The target is NsrR, an HTH-type transcriptional repressor from Bacillota: MLITRETDYALRILRALAPGSCLTVGEIAEKESLPHKFTYKIMKKLEKAGIIRIIRGVNGGCQLDTDLHGVSLYDLVNAVEANARLAACMTADYQCEWRDKNGSPCNVHGQLAKVQLAIDREFRSRSLYWVLFGD

The starting binder is an antibody Fv: VH: EVQLVQSGAEVKKPGSSVKVSCKASGGSSHYYVDSWVRQAPGQGLEWMGVITSRRGRTNYAQKFQGRVTITADESTSTAYMELSSLRSEDTAVYYCARLVFEPGSATAKTYWGQGTLVTVSS VL: NFMLTQPHSVSESPGKTVTISCTRSSGSFFSLTIQWYQQRPGSAPTTVIYDNDKRMSGVPDRFSGSIDSSSNSASLTISGLKTEDEADYYCQSTYGPRRVLVFGGGTKLTVL

Modelled complex:
């Protein structure tokens, strides 16, 4: 599946952080009606991608580490989704038994690649700020 | 349309530092990223690092980590790149490049400064 | 992390069409946005193409950019080649929220 609830929850986390506040996991989870454990899981992925930073300690929390005007929906999906491809044959590591046996280009792959291109273009076209708040 | 004007050429000794400025004028943009790129004689373009507008976050190429410092003064529309512990192989033309984002868009147009020749010789 | 590979040089006669390729070392070009820069001898680079196929203001429509899914590459095509098109051409992409810039090695275009 291209987008799972991981992307939905990530957007909600970023919506909570957009004013520039430093919020705890609990504050984000309550504000956006998210499970606490799942919220922290998504926050870790966002931190690894450089979108947020997590501040440890009693006065710690989470805040944005990038500007949402410069981050696309594609960047977010790539940060939080294990596989955001339309089909298995769209992934870089896929080895197609059919192509190996037949030694020829797969027309199904070619058509799905065109659809994947269109999806990726749409995901890259807008900033996260625009996705969350409009212009 | 953005115009970028860089400080003049410099001749430096090995072990010293250089600080190149890049002043932006024209155009209006709500978000941009200032990049620094160098080009040694007869060579291609080599990325050094960036600084973002608004939040001022920096990211440096690993090759220059620890020697490069990129700063910005938004009140004067000027970015700076400082390279320390200069060596002869740092002789290059240093460019600033501004990636400008239109409102609502996650894609950028790049505008280039004229370049600053830095020569490192004993 | 990835590399962008360009041919070292290409040449073609005035009035003809040339295509300069830019190939990603790993991953799909579908996930990248490419800019193309022109650098004439002794001059700074200038942007000719952004967002894969959009021309910068003032760039003639004989310059075009494209993405080719079958060969996993981007291309800059210059038709109606003129002697003033003789320059070095670089493809470039930006990777990730931290804005890592990746440049191709550059292609010297000679107009014979």
């Amino acid at each position: 599946m291209l987008i799972t609830r991981e992307t939905d929850y990530a957007l909600r986390i970023l919506r909570a952080l957009a004013p520039g506040s430093c919020l705890t996991v609990g504050e984000i989870a309550e504000k956006e009606s998210l499970p606490h454990k799942f919220t922290y899981k998504i926050m870790k992925k966002l931190e690894k991608a450089g979108i947020i930073r997590i501040i440890r300690g009693v006065n710690g929390g989470c805040q944005l580490d990038t500007d949402l005007h410069g981050v696309s929906l594609y960047d977010l999906v790539n940060a939080v989704e294990a596989n955001a491809r339309l089909a298995a044959c769209m992934t870089a590591d896929y080895q197609c038994e059919w192509r190996d046996k037949n030694g020829s280009p797969c027309n199904v792959h070619g058509q799905l690649a065109k659809v994947q291109l269109a999806i990726d273009r749409e995901f890259r076209s807008r900033s996260l700020y625009w996705v969350l708040f409009g212009d | 349309e953005v115009q970028l004007v860089q400080s003049g050429a410099e001749v430096k000794k090995p072990g010293s530092s250089v600080k190149v400025s890049c002043k932006a004028s024209g155009g209006s943009s709500h978000y941009y990223v200032d990049s620094w790129v160098r080009q040694a004689p007869g060579q291609g373009l080599e990325w050094m690092g960036v600084i973002t507008s608004r939040r001022g976050r920096t990211n440096y190429a690993q090759k220059f980590q620890g020697r490069v410092t990129i700063t910005a003064d938004e009140s004067t529309s000027t970015a700076y790149m400082e390279l320390s512990s200069l060596r002869s192989e740092d002789t290059a033309v240093y460019y600033c490049a501004r990636l400008v984002f239109e409102p609502g868009s996650a894609t950028a147009k790049t505008y280039w400064g004229q370049g600053t020749l830095v020569t490192v010789s004993s | 992390n990835f590399m962008l590979t360009q041919p070292h040089s290409v040449s073609e006669s005035p009035g003809k069409t040339v295509t300069i390729s830019c190939t990603r070392s790993s991953g799909s070009f579908f996930s990248l946005t490419i800019q193309w820069y022109q650098q004439r001898p002794g001059s700074a680079p200038t942007t000719v193409i952004y967002d894969n196929d959009k021309r910068m203001s003032g760039v003639p429509d004989r310059f075009s950019g494209s993405i080719d899914s079958s060969s996993n590459s981007a291309s800059l095509t210059i038709s109606g080649l003129k002697t003033e098109d003789e320059a070095d051409y670089y493809c470039q992409s930006t990777y990730g929220p931290r804005r890592v810039l990746v440049f191709g090695g550059g292609t010297k275009l000679t107009v014979l």

The site centres on target residues 64 to 75. VH Y31 rests against target D67, H69 and G70, while VH R54 and VH R57 form salt bridges with target D67 and D65, respectively. VL reaches target I51, D75 and R124. Numbering runs sequentially along each chain.

All structures here are computed, and every change in binding is a prediction rather than a measurement. Each trial is compared with the baseline, the best design so far.

What comes of pairing R to I at VH position 55 with F to Y at VL position 29? The pair ranks better and becomes the baseline. In CDR-H2, isoleucine keeps arginine's packing against target T66 and D67, but loses L64 and a hydrogen bond to the T66 backbone. In CDR-L1, where phenylalanine had no stable partner, tyrosine meets target Q116 and hydrogen-bonds to D120. Either edit could be responsible.

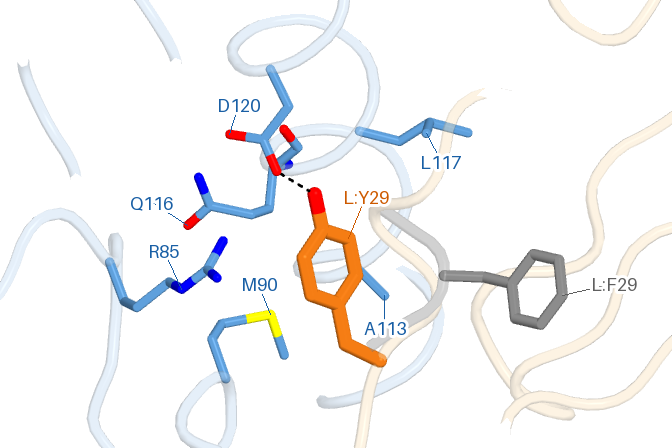
F to Y at VL 29, with the old side chain gray, the new one orange and target residues, including Q116 and D120, blue. Here and below, any dashes link polar atoms that lie close in one sampled model; the description keeps to bonds found in a majority of the models.

How does A to L at VH position 106 fare? It is expected to hurt, so alanine stays. This CDR-H3 residue goes from touching target S72 to also touching G70, V71 and S127. However, VH R54 loses a hydrogen bond to target H69, and VL K54 approaches the similarly charged target R121. The extra bulk may shift the binder unfavorably.

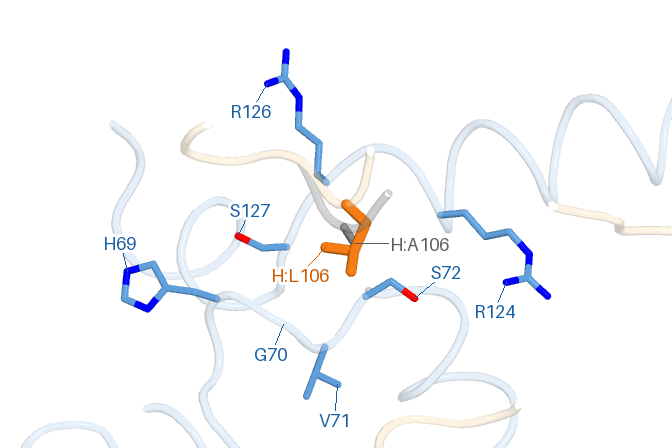
A to L at VH 106, beside target G70, V71, S72 and S127.

What about Y to F at both VH position 31 and VL position 29? The ranking hardly moves, and both tyrosines stay. VH F31 keeps the contacts with target D67, H69 and G70, suggesting that the hydroxyl is dispensable. VL F29 loses target Q116 and D120, though new backbone hydrogen bonds from its neighbors to target Y74 may compensate.

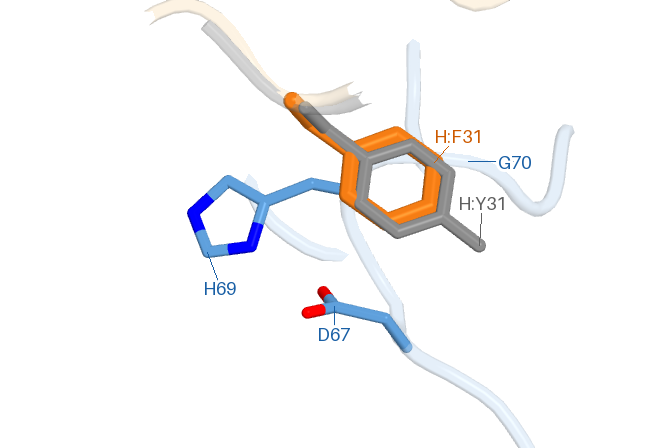
Y to F at VH 31, beside target D67, H69 and G70.

Does R to N at VH position 54 make a difference? It is predicted to be tolerated, without displacing the baseline. Arginine's salt bridge with target D67 and hydrogen bond to H69 give way to a hydrogen bond with D67. A neutral polar partner seems sufficient for this aspartate.

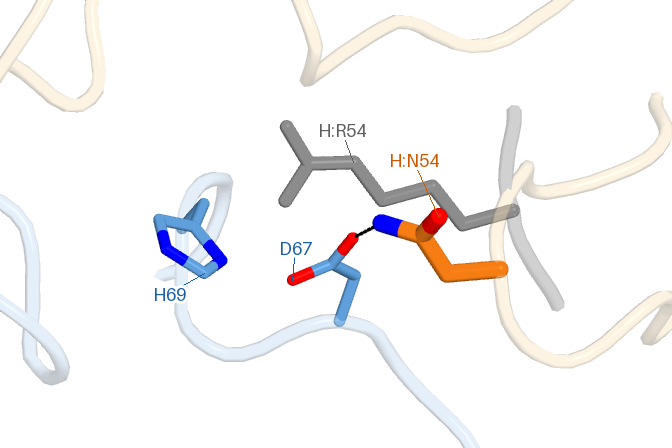
R to N at VH 54, with target D67 and H69.

What does N to F at VL position 52 do? It ranks about level and is not kept. Asparagine only grazes target R121 from CDR-L2, whereas the ring lies against it. The added contact brings no evident predicted benefit.

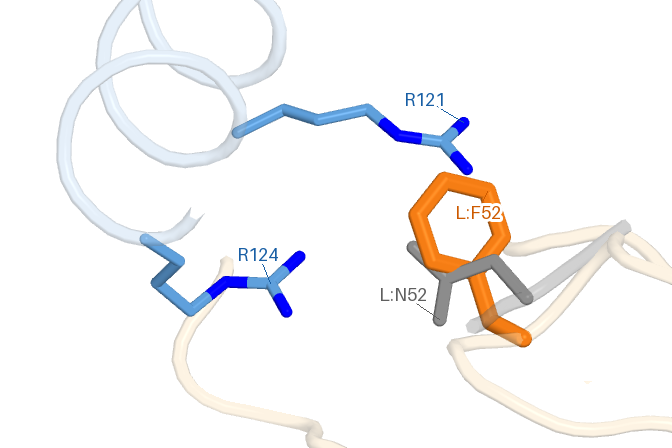
N to F at VL 52, near target R121 and R124.

And S to Y at VH position 105? This edit is expected to help and joins the baseline. Serine merely brushes target H69 and S125 to S127, while tyrosine packs against R126 and hydrogen-bonds to it. A ring with a polar tip plausibly suits arginine's long, charged side chain. Next door, VH A106 gains a backbone hydrogen bond with target S125.

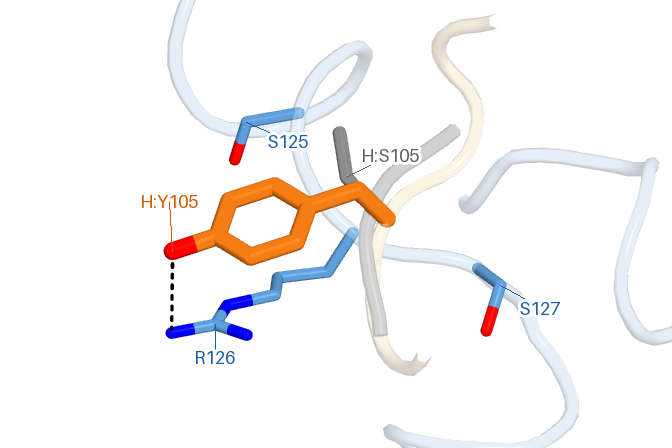
S to Y at VH 105, alongside target S125, R126 and S127.

Where does Y to R at VH position 31 land? It ranks alongside the baseline, which stands. Arginine retains target H69 but gives up tyrosine's contacts with D67 and G70. New packing elsewhere, including VH F101 against target H69, may offset the loss.

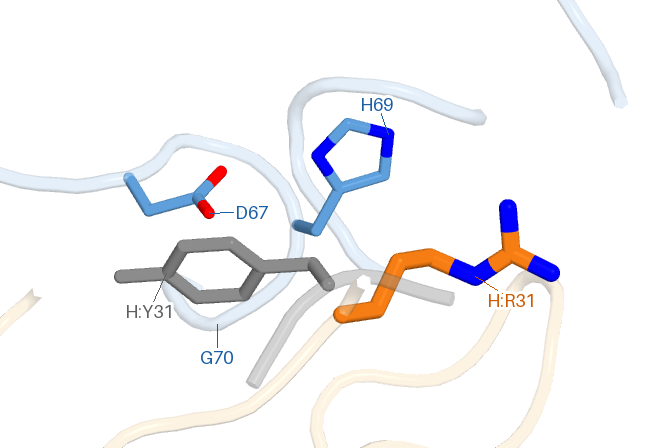
Y to R at VH 31, with target D67, H69 and G70.

How about R to Y at VL position 99? It is predicted to be advantageous and is carried forward. In the baseline, this CDR-L3 arginine scarcely reaches target G70, whereas tyrosine hydrogen-bonds to its backbone. The stiffer side chain may hold a donor in place more reliably. VH I55 also gains packing against target D65, as does VL Y29 against target M90.

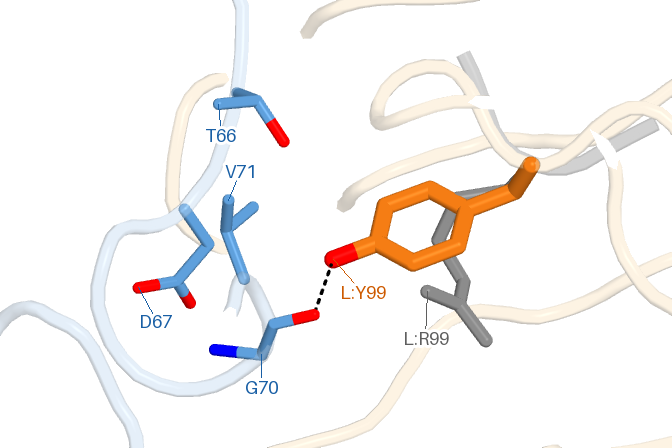
R to Y at VL 99, near target T66, D67, G70 and V71.

What follows from Y to N at VH position 105? Predicted binding is little changed, and tyrosine stays. Asparagine loses the contacts with target R126, and the backbone bond between VH A106 and target S125 disappears too. Given tyrosine's earlier gain, the contacts do not explain this tie.

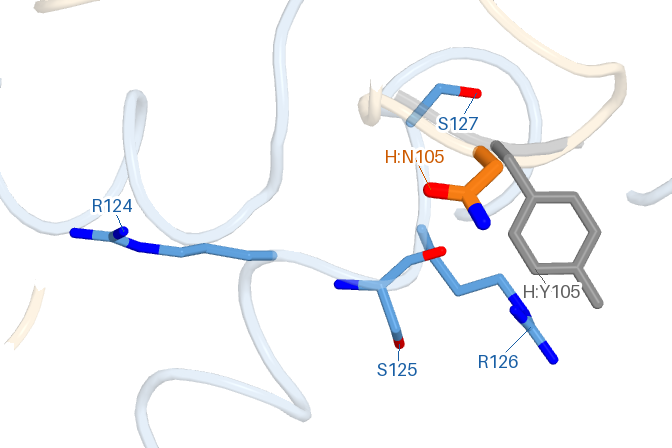
Y to N at VH 105, beside target R124 through S127.

Does Y to I at VL position 29 matter? It is predicted to be neutral and is set aside. Tyrosine lies against target R85 and M90 in this baseline, while isoleucine finds no lasting partner. Neighboring VL F30 picks up target L117, perhaps making up the difference.

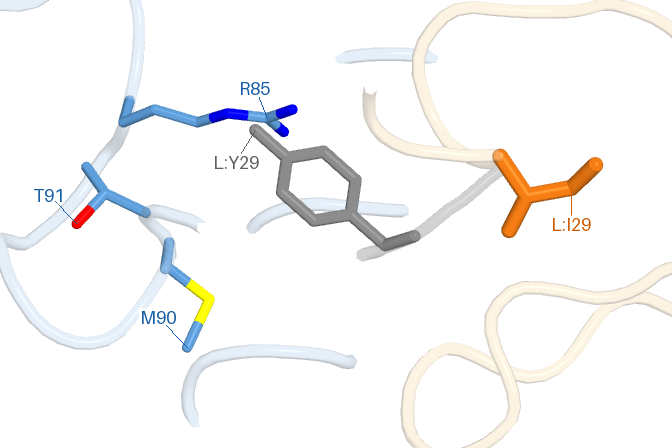
Y to I at VL 29, with target R85, M90 and T91.

What happens with A to P at VH position 108? The design ranks better and becomes the baseline. Neither residue makes sustained contact with the target. Proline restricts the backbone, so it may act indirectly by shaping CDR-H3. Elsewhere, the VL S28 backbone gains a hydrogen bond to target H109, and VL Y29 regains target Q116 and D120.

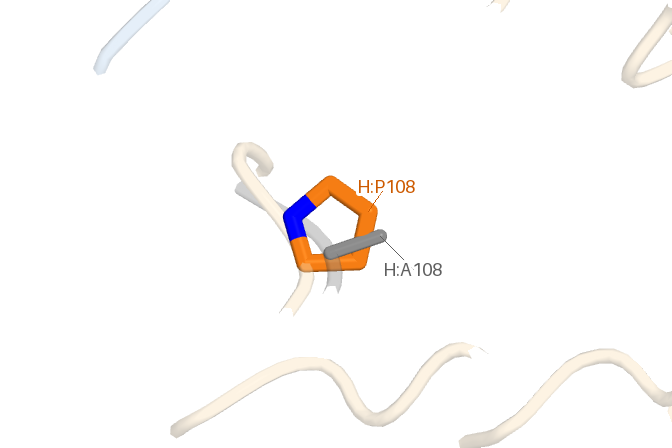
A to P at VH 108, with no target residue close enough to draw.

What if Y to S at VH position 105 accompanies D to V at VL position 51? Together they rank about the same as the baseline, and neither is kept. Serine gives up the packing on target R126, and valine lacks aspartate's backbone hydrogen bond to target R121. These losses leave the tie unexplained, but again suggest that VH Y105 is not essential.

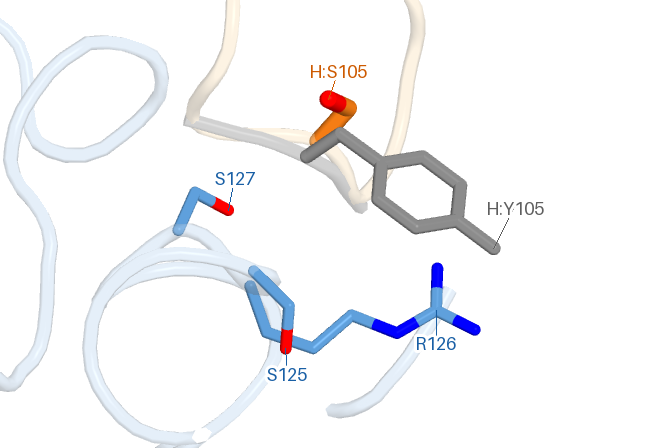
Y to S at VH 105, near target S125, R126 and S127.

How does Y to A at VL position 29 compare? It is predicted to be tolerated, leaving the baseline unchanged. Alanine sheds hydrogen bonds to target R85 and D120, along with packing against R85, M90 and Q116. Extensive as they look, those contacts appear to contribute little.

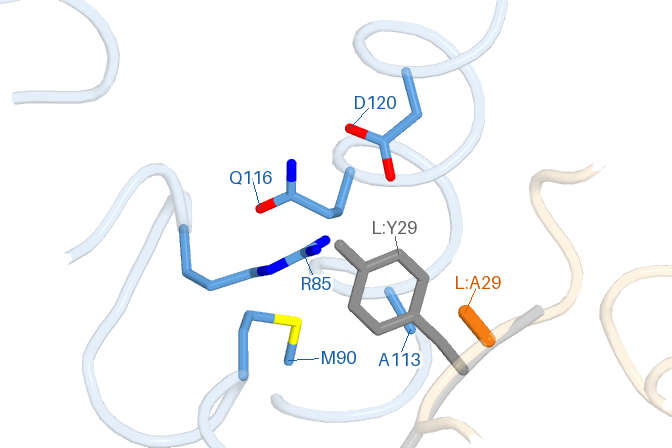
Y to A at VL 29, with target R85, M90, Q116 and D120.

What is the effect of L to P at VL position 32? It is expected neither to help nor to hurt, so leucine remains. Both residues only skim target R124. VL Y29 changes hydrogen-bond partners, but CDR-L1 seems to accommodate the proline.

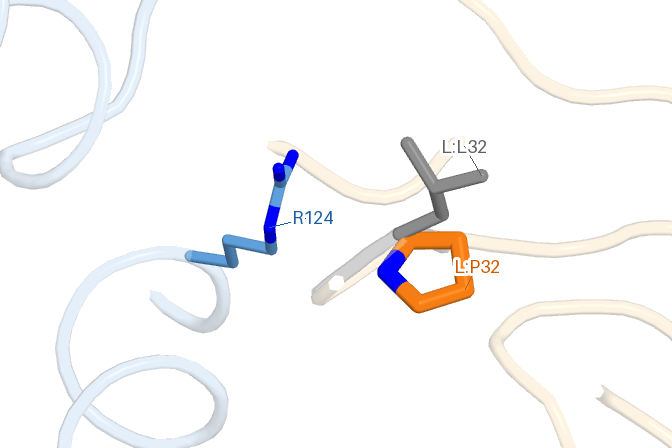
L to P at VL 32, beside target R124.

Does D to Y at VL position 51 shift the ranking? Not appreciably, and aspartate stays. Where aspartate bonds to target R121 through its own backbone, tyrosine bonds to the R121 backbone and rests against R121 and S125. The added packing may be balanced by losing a negative charge near an arginine.

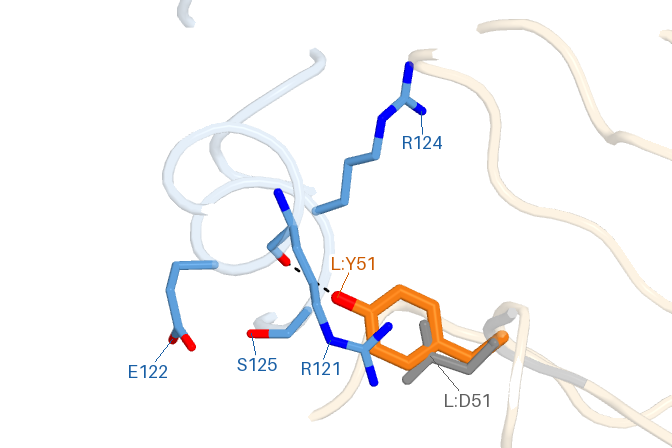
D to Y at VL 51, with target R121, E122, R124 and S125.

And P to V at VL position 97? It ranks level with the baseline and is not adopted. Valine keeps proline's contact with target D75 and trades I51 for G50, T66 and V71. Meanwhile, VL R98 switches its hydrogen bond from target K48 to D65 and adds a salt bridge there. Either compact, nonpolar residue seems to fit.

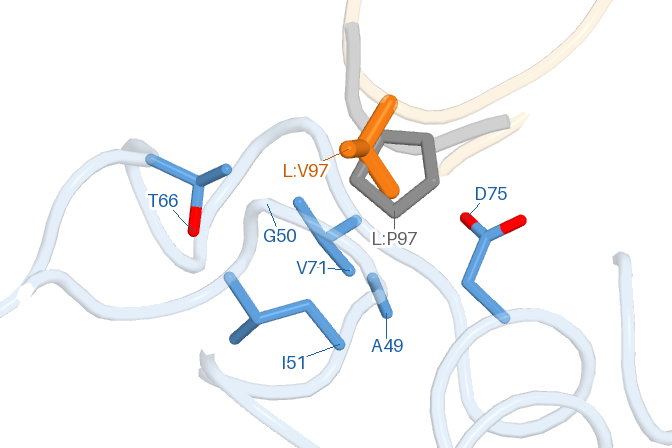
P to V at VL 97, among target G50, I51, T66, V71 and D75.

The best design overall ranks far better than the start. It carries R to I at VH 55, S to Y at VH 105, A to P at VH 108, F to Y at VL 29 and R to Y at VL 99.

Its sequence is: VH: EVQLVQSGAEVKKPGSSVKVSCKASGGSSHYYVDSWVRQAPGQGLEWMGVITSRIGRTNYAQKFQGRVTITADESTSTAYMELSSLRSEDTAVYYCARLVFEPGYATPKTYWGQGTLVTVSS VL: NFMLTQPHSVSESPGKTVTISCTRSSGSYFSLTIQWYQQRPGSAPTTVIYDNDKRMSGVPDRFSGSIDSSSNSASLTISGLKTEDEADYYCQSTYGPRYVLVFGGGTKLTVL

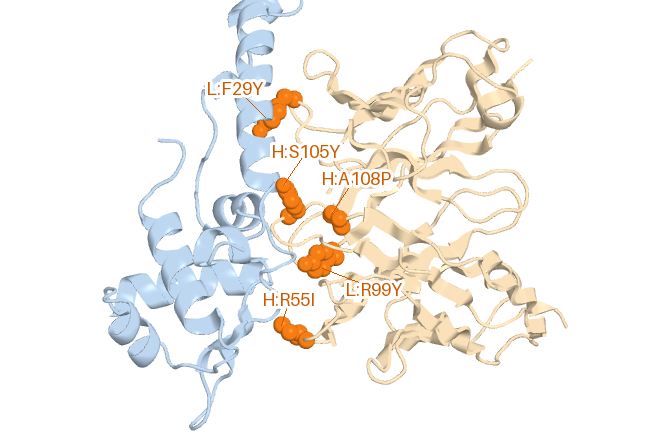
The final complex, with the target pale blue, the binder pale orange and side chains that differ from the start as orange spheres.

So what does NsrR want from a binder? Along target D65 to G70, the predictions favor tyrosine over arginine at VL 99, where it bonds to the target backbone. The target's aspartates have polar partners at VH 54 and VH 57, with arginine or asparagine serving at the former. VH 31 and VL 97 supply packing and accept the substitutions tried. VH I55 packs here too, although its benefit is never tested alone.

Along target S125 to S127, the modelled interface uses backbone hydrogen bonds from CDR-H3. The predictions favor a small residue at VH 106 and proline at VH 108. Tyrosine is a good choice at VH 105, though replaceable in later baselines. VL 29 accepts large and small residues alike, and extra rings near target R121 bring no clear predicted gain. The thing to avoid is bulk at VH 106, where leucine touches more of the target yet is predicted to be damaging.